# Editing a nanobody against UPF0102 protein ENQ61_04885

The starting design is a 113-residue nanobody (VHH) that finds no well-defined position on its target, UPF0102 protein ENQ61_04885 from Chloroflexota. The structures here are computed, and every effect on binding is a prediction drawn from them rather than a measurement.

Target sequence: MANTKSTKHTPNKHHTGQRGETAAAAYLQANGYTIVGMNWRCKVGEIDIIARAADGLYVFVEVRTRESIDTAFESVTPHKREKMIRAAYAYADIHPDADENWRIDVIAVVLTLDQPIIQHVQDALDW

Starting design: DVQLQASGGGSVQAGGSLRLSCVASQNISSKYRLGWYRQVPGSQRERVALIGKTFTLYAGSVEGRFTISRDNAKNSIYLQMNNLKPEDSAVYYCRARSRNTYWGQGTQVTVSS

Predicted structure:
């Protein structure tokens, strides 16, 4: 029997995550942000979306795609927060125009059959 | 405005220890990104250690040897520096950042071989 892997069976989690990030990026663009990069990775972590606000501030966005807004925000654990901060500083170390001119946002996404439900929390990490 | 007063620098032999202190003029515990930076002449300041409400971060070159901590009742942050190496010699600055950036006066650390 032929392997069905070539029929584009993508794991539900991976496909769902990509759709959530695409929805978050579209939301950001519609709200005046410029997308600078997506899925940036370094040794200590990753950044889902790198955007610039209208005033030039770098905005590092963590996208959480879940069944509800509440479960999306609850999934941002202390460990995840630390990795997000480490990644932000790693990015700033090699991009001088982002040096200390950045914040971290969380976007919760609930995918539906129609329009995604999005909640955007600016400056989402307590210091 | 926040005023920061750094102290505790000095001269030590390699392998020695020093503890830096930084006292703020007001409560800095939840509003500010707090840390220690260092600078050698002719170079840019480099990040040494950061402390937040739920995290600490260290430069790779000092991880395992330096410990940042804070005492919110005293509006202070500290840098315990153990197993010091000559390459740790620098002027050390504490820093608090919110909308604006506030720097302490530098304190010289000199490590001799």
């Amino acid at each position: 029997m032929a392997n069905t892997k070539s029929t584009k069976h993508t794991p539900n989690k991976h496909h769902t995550g990509q759709r959530g990030e695409t929805a978050a990026a579209a939301y950001l663009q519609a709200n005046g942000y410029t997308i600078v990069g997506m899925n940036w990775r370094c040794k200590v972590g990753e950044i889902d979306i790198i955007a610039r606000a209208a005033d030039g501030l770098y905005v590092f966005v963590e996208v959480r795609t879940r069944e509800s807004i509440d479960t999306a925000f609850e999934s941002v654990t202390p460990h995840k927060r630390e990795k997000m901060i480490r990644a932000a500083y790693a990015y700033a170390d090699i991009h001088p125009d982002a040096d200390e001119n950045w914040r971290i946002d969380v976007i919760a996404v609930v995918l539906t059959l129609d329009q995604p439900i999005i909640q955007h929390v600016q400056d989402a990490l307590d210091w | 405005d926040v005023q920061l007063q750094a102290s505790g620098g000095g001269s030590v032999q390699a392998g020695g220890s020093l503890r830096l202190s930084c006292v703020a003029s007001q409560n800095i515990s939840s509003k500010y990104r707090l840390g220690w930076y260092r600078q050698v002449p002719g170079s840019q300041r480099e990040r040494v250690a950061l402390i937040g409400k739920t995290f600490t971060l260290y430069a790779g070159s000092v991880e395992g040897r330096f410990t940042i901590s804070r005492d919110n009742a005293k509006n202070s942050i500290y840098l315990q520096m153990n197993n010091l190496k000559p390459e740790d010699s620098a002027v050390y600055y504490c820093r608090a950042r919110s909308r604006n950036t506030y720097w302490g006066q530098g304190t010289q650390v000199t490590v001799s071989s």

Residues are numbered sequentially along each chain, not by an antibody scheme. Every edit is to the binder, and each variant is compared with the parent sequence, the best design up to that point.

## 1. L50W

What does a larger aromatic side chain do in CDR2?

L50W is predicted to bind worse. Neither version settles reliably on the target, so contacts cannot explain the difference. L50 stays.

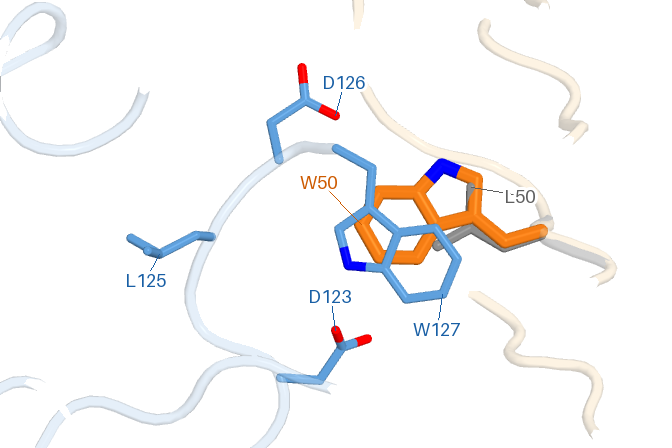
L50W near target D123, L125, D126 and W127, with the old binder laid onto the new pose, the old side chain gray, the new one orange and target residues blue. In every panel, a dashed line is a polar contact in that particular model; only those that persist from model to model count as bonds in the text.

## 2. R33H

What happens when histidine replaces arginine in CDR1?

R33H is predicted to bind far better and becomes the parent sequence. A defined pose appears, with H33 resting against target I85, Y89 and W127 and hydrogen-bonding to Y89. A compact ring with polar nitrogens probably suits this aromatic patch better than a long, charged side chain.

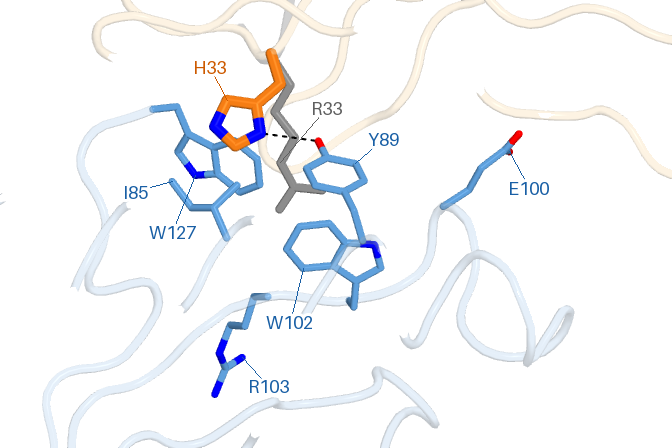
R33H with target I85, Y89, E100, W102, R103 and W127.

## 3. S98A

How does removing a hydroxyl from CDR3 affect the design?

S98A scores below the parent sequence, so serine stays. S98 lies against target W127, which alanine only grazes. Binder R95 gains a salt bridge to target E100, but this apparently does not make up for the poorer fit.

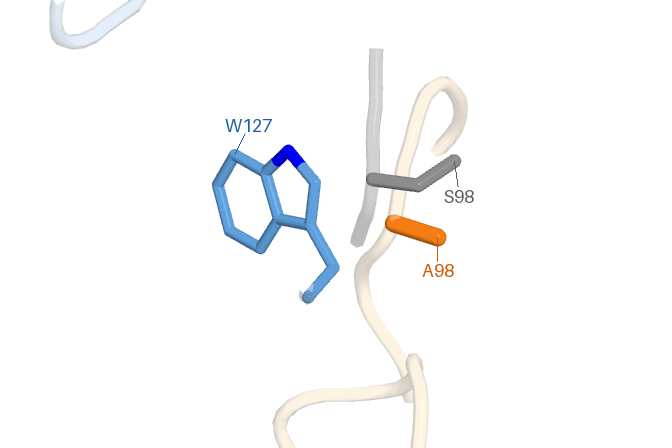
S98A beside target W127.

## 4. S98V

How does a branched, nonpolar residue fare at the same position?

S98V is predicted to be severely damaging and is discarded. Where serine meets target W127, valine leaves the whole binder without a dependable placement. Together with the alanine result, this suggests that the position prefers some polarity, and branching may add a further penalty.

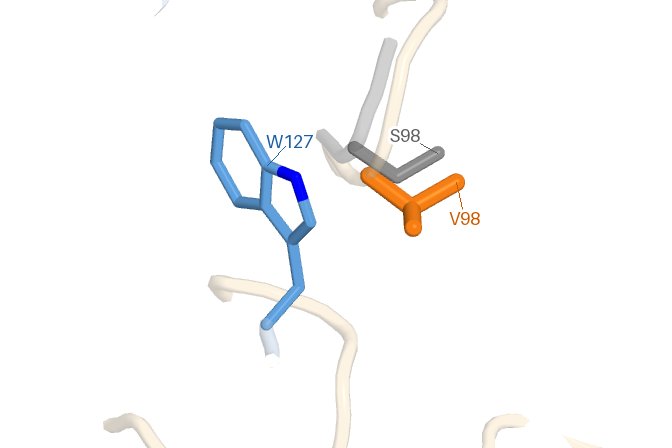
S98V beside target W127, with the variant laid onto the earlier design's pose.

## 5. L57M

What follows from exchanging leucine for methionine in CDR2?

L57M is expected to be a stronger binder and is carried forward. Both side chains lean on target R86, so the contacts alone do not explain the gain. Unbranched, flexible methionine may fit more easily along the arginine's hydrocarbon stem.

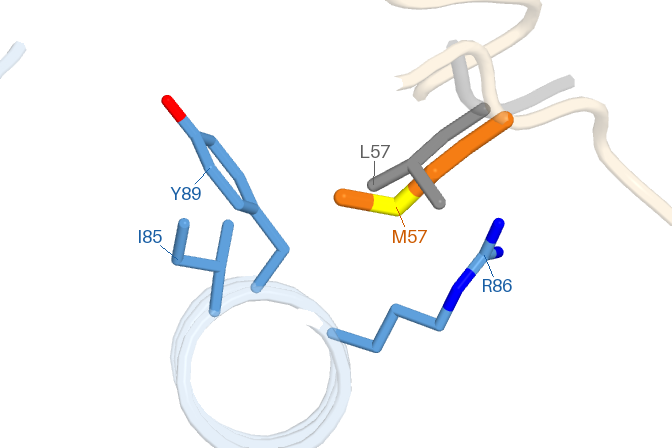
L57M with target I85, R86 and Y89.

## 6. T101L

What does a larger hydrophobic residue do late in CDR3?

T101L scores level with the parent sequence, and threonine stays. Leucine makes fuller contact with target E100, which threonine only brushes. Elsewhere, binder K53 gains a salt bridge to target D126, while binder R95 loses its hydrogen bond to the target D99 backbone. These changes may cancel.

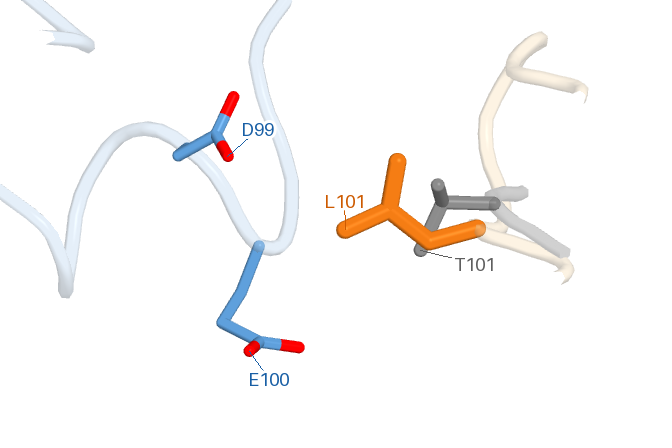
T101L with target D99 and E100.

## 7. R97K

Does it matter which positive residue occupies this CDR3 position?

R97K is predicted to be advantageous and joins the parent sequence. Lysine keeps arginine's contacts with target W102 and W127 but gives up Y89 and a hydrogen bond to the D99 backbone. Meanwhile, binder T101 gains a hydrogen bond to the target E100 backbone. The slimmer side chain may let the loop settle more comfortably.

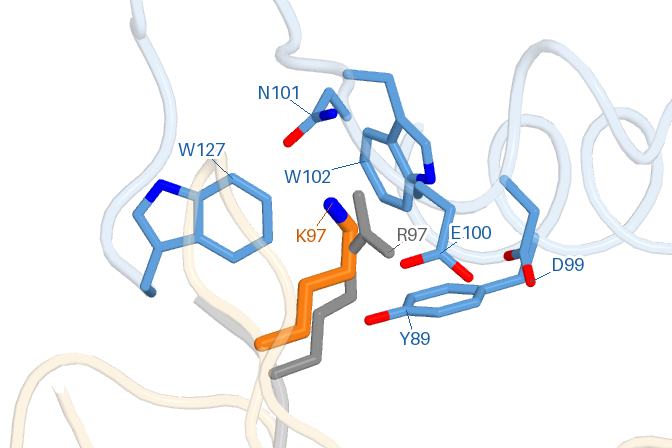
R97K with target Y89, D99, E100, N101, W102 and W127.

## 8. H33L

What happens when leucine replaces the CDR1 histidine?

H33L is predicted to bind far worse, so H33 stays. Leucine still touches target Y89 but cannot hydrogen-bond to it, and the contacts with I85 and W127 disappear.

The pose shifts too. Binder M57 leaves target Y89, and binder R95 loses its salt bridge and hydrogen bond to target D99. New hydrogen bonds, from the binder K31 backbone to target D126 and from R95 to Y89, do not compensate. Histidine's polar ring seems to position the surrounding interface.

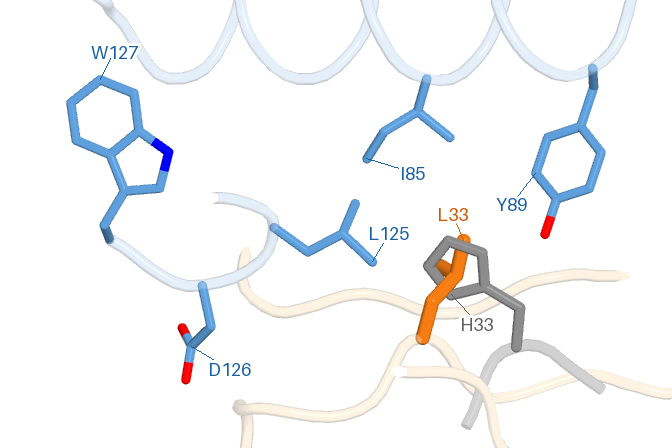
H33L with target I85, Y89, L125, D126 and W127.

## 9. L50M+S98N+T101S

How do edits in CDR2 and CDR3 fare together?

L50M+S98N+T101S is superior by the score, and all three edits are carried forward. M50 keeps leucine's contact with target Y89, and N98 keeps serine's with W127. S101 retains threonine's interactions with target E100 and adds a backbone-to-backbone hydrogen bond there. Binder framework residue Q44 also gains a hydrogen bond to the target D93 backbone. The added bonds may explain the gain, but no single edit can be credited.

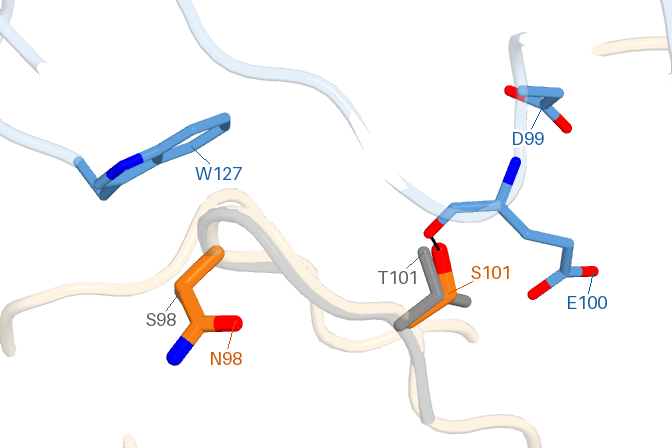
T101S and S98N with target D99, E100 and W127.

## 10. T56L

What does swapping a CDR2 threonine for leucine change?

T56L is predicted to be tolerated, with no clear gain, so T56 stays. Either residue hydrogen-bonds to target R86 through its own backbone, which probably explains why the side chain matters little.

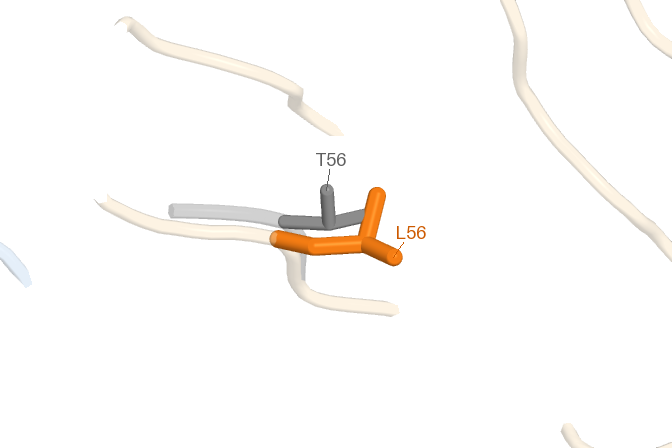
T56L, with no target residue close enough to be drawn.

## 11. R95G

What happens when a CDR3 arginine is reduced to glycine?

R95G is expected to be a much weaker binder and is dropped. Arginine forms a salt bridge with target D99 and a hydrogen bond to its backbone, whereas glycine makes no lasting contact. The hydrogen bonds from binder Q44 to target D93 and from binder W103 to target E100 also vanish. R95 appears to anchor this acidic loop, though glycine's flexibility could contribute to the loss.

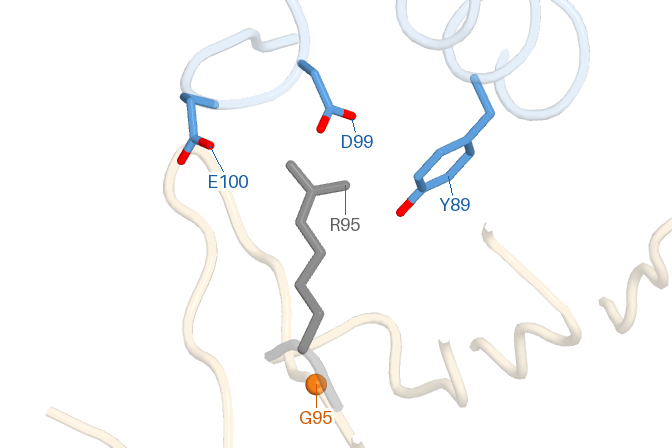
R95G with target Y89, D99 and E100.

## 12. S101P

How does proline fare in place of this CDR3 serine?

S101P scores far below the parent sequence, and serine stays. Proline still touches target E100 but loses serine's hydrogen bonds to its backbone, plausibly because proline has neither a backbone NH nor a hydroxyl. Binder R95 and W103 also lose their hydrogen bonds to target D99 and E100, respectively. Binder R99 gains a salt bridge to target D55 and contact with target L57, without rescuing the variant.

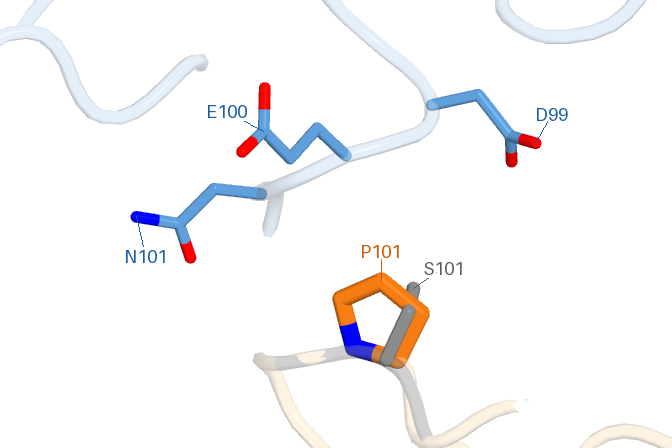
S101P with target D99, E100 and N101.

## 13. M50T

What does a shorter, more polar residue do at this CDR2 position?

M50T is predicted to bind about as well as the parent sequence, which keeps M50. Threonine sits against target Y89 just as methionine does, suggesting that this contact does not require a long side chain.

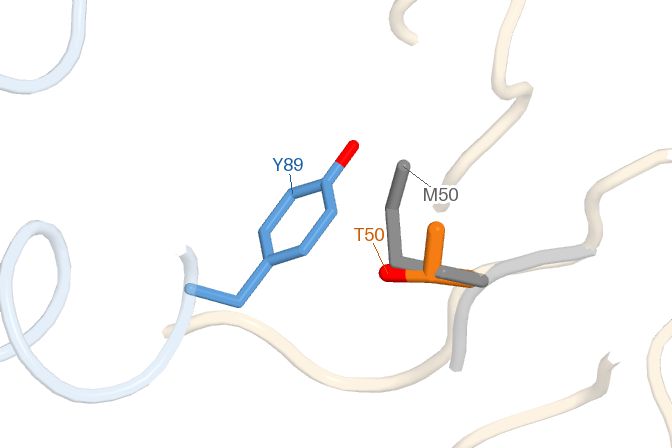
M50T beside target Y89.

## 14. K31T

What is the effect of removing a positive charge from CDR1?

K31T is neither superior nor inferior by the score, and K31 stays. Both residues only skim target W127, consistent with a peripheral position. The hydrogen bond from binder Q44 to the target D93 backbone is lost at no evident cost.

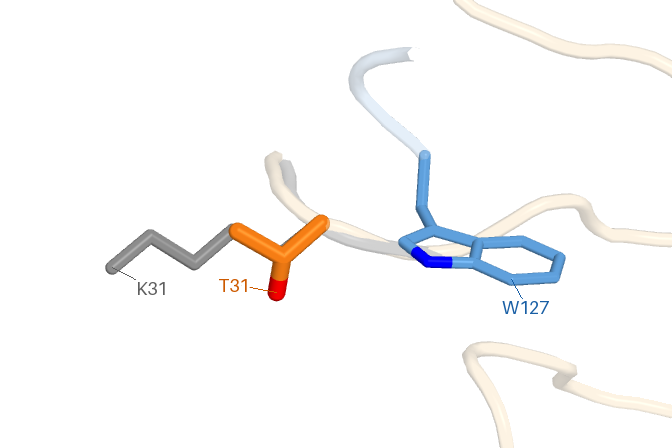
K31T beside target W127.

## 15. S101R

How does an added arginine fare beside the target's acidic loop?

S101R is predicted to bind worse and is set aside. Arginine touches target D99 and E100 and forms a salt bridge with D99, but it gives up serine's hydrogen bonds to the E100 backbone. Binder Q44 and W103 lose their hydrogen bonds to the target as well. Close backbone pairing seems to be worth more here than another charge pair.

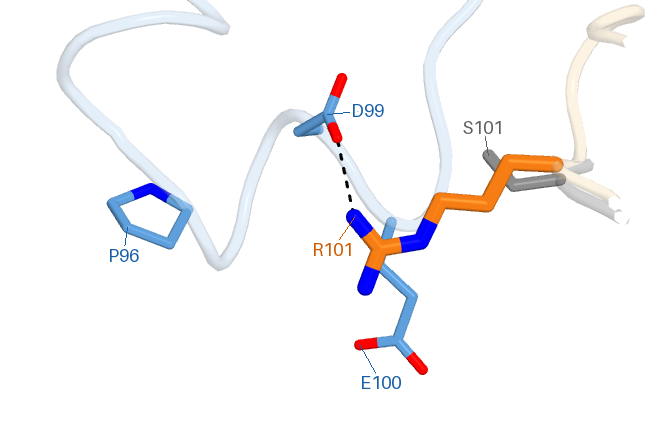
S101R with target P96, D99 and E100.

## 16. K53H

What happens when histidine replaces a CDR2 lysine?

K53H scores about the same as the parent sequence, so lysine stays. K53 has only glancing contact with target D126 and W127, while histidine rests on W127 and hydrogen-bonds to its backbone. Binder F55 also gains contact with target R86. Why these additions bring no benefit is unclear.

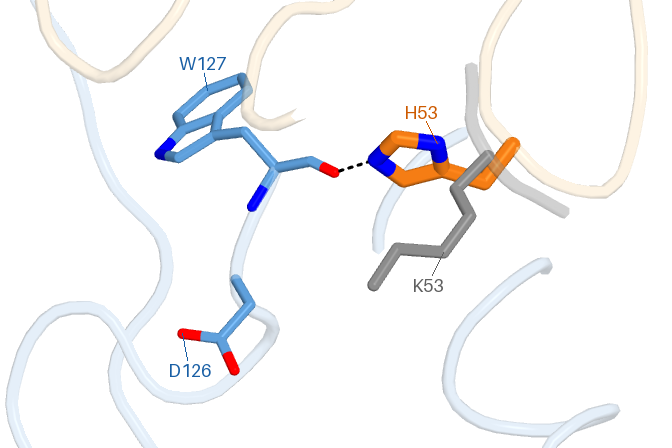
K53H with target D126 and W127.

## 17. M57L+K97E+N98R

What comes of restoring the CDR2 leucine while changing two charges in CDR3?

M57L+K97E+N98R is predicted to be severely damaging and is not kept. In the parent sequence, M57 meets target R86 and Y89, K97 meets W102 and W127, and N98 meets W127. The variant has no trustworthy pose. Glutamate may be repelled by the acidic surroundings, and arginine may crowd W127, but the edits' effects cannot be separated.

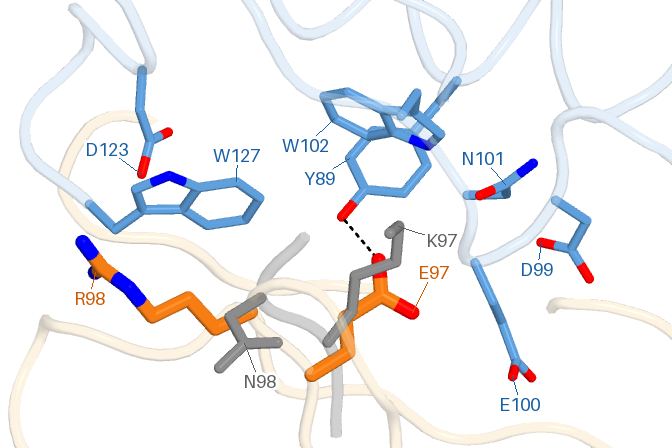
K97E and N98R with target Y89, D99, E100, N101, W102, D123 and W127.

## The final design

The best design is the one from variant 9, carrying R33H+L50M+L57M+R97K+S98N+T101S. Its modeled interface is confident, and it is predicted to bind far better than the start.

Final design: DVQLQASGGGSVQAGGSLRLSCVASQNISSKYHLGWYRQVPGSQRERVAMIGKTFTMYAGSVEGRFTISRDNAKNSIYLQMNNLKPEDSAVYYCRAKNRNSYWGQGTQVTVSS

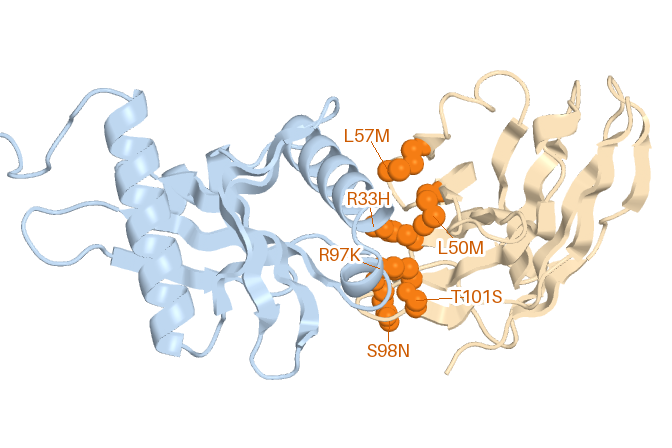
The final complex, with the target pale blue, the binder pale orange and side chains that differ from the start as orange spheres.

## What this target wants from a binder

On the target's helical face, the predictions favor a polar ring at binder position 33, where histidine hydrogen-bonds to target Y89 and touches W127. They also favor flexible methionine at 57, against target R86 and Y89. Binder F55 covers target E82 and I85, and framework R47 forms a salt bridge with target D93, though neither is tested by an edit.

In CDR3, they favor arginine at 95 to pair with target D99, and lysine at 97 against target W102 and W127. Small polar residues appear to suit 98, beside target W127, and 101, along the target E100 backbone. Binder R99 extends the backbone pairing to target W102, despite lying near the like charge of target R103.

Binder positions 31, 53 and 56 tolerate the replacements tried, and 50 accepts threonine. The predictions argue against arginine or leucine at 33, glycine at 95, alanine or valine at 98, proline or arginine at 101, and the combination M57L+K97E+N98R. Overall, they favor preserving the Y89 contacts and the hydrogen bonds to the acidic loop over adding new contacts at their expense.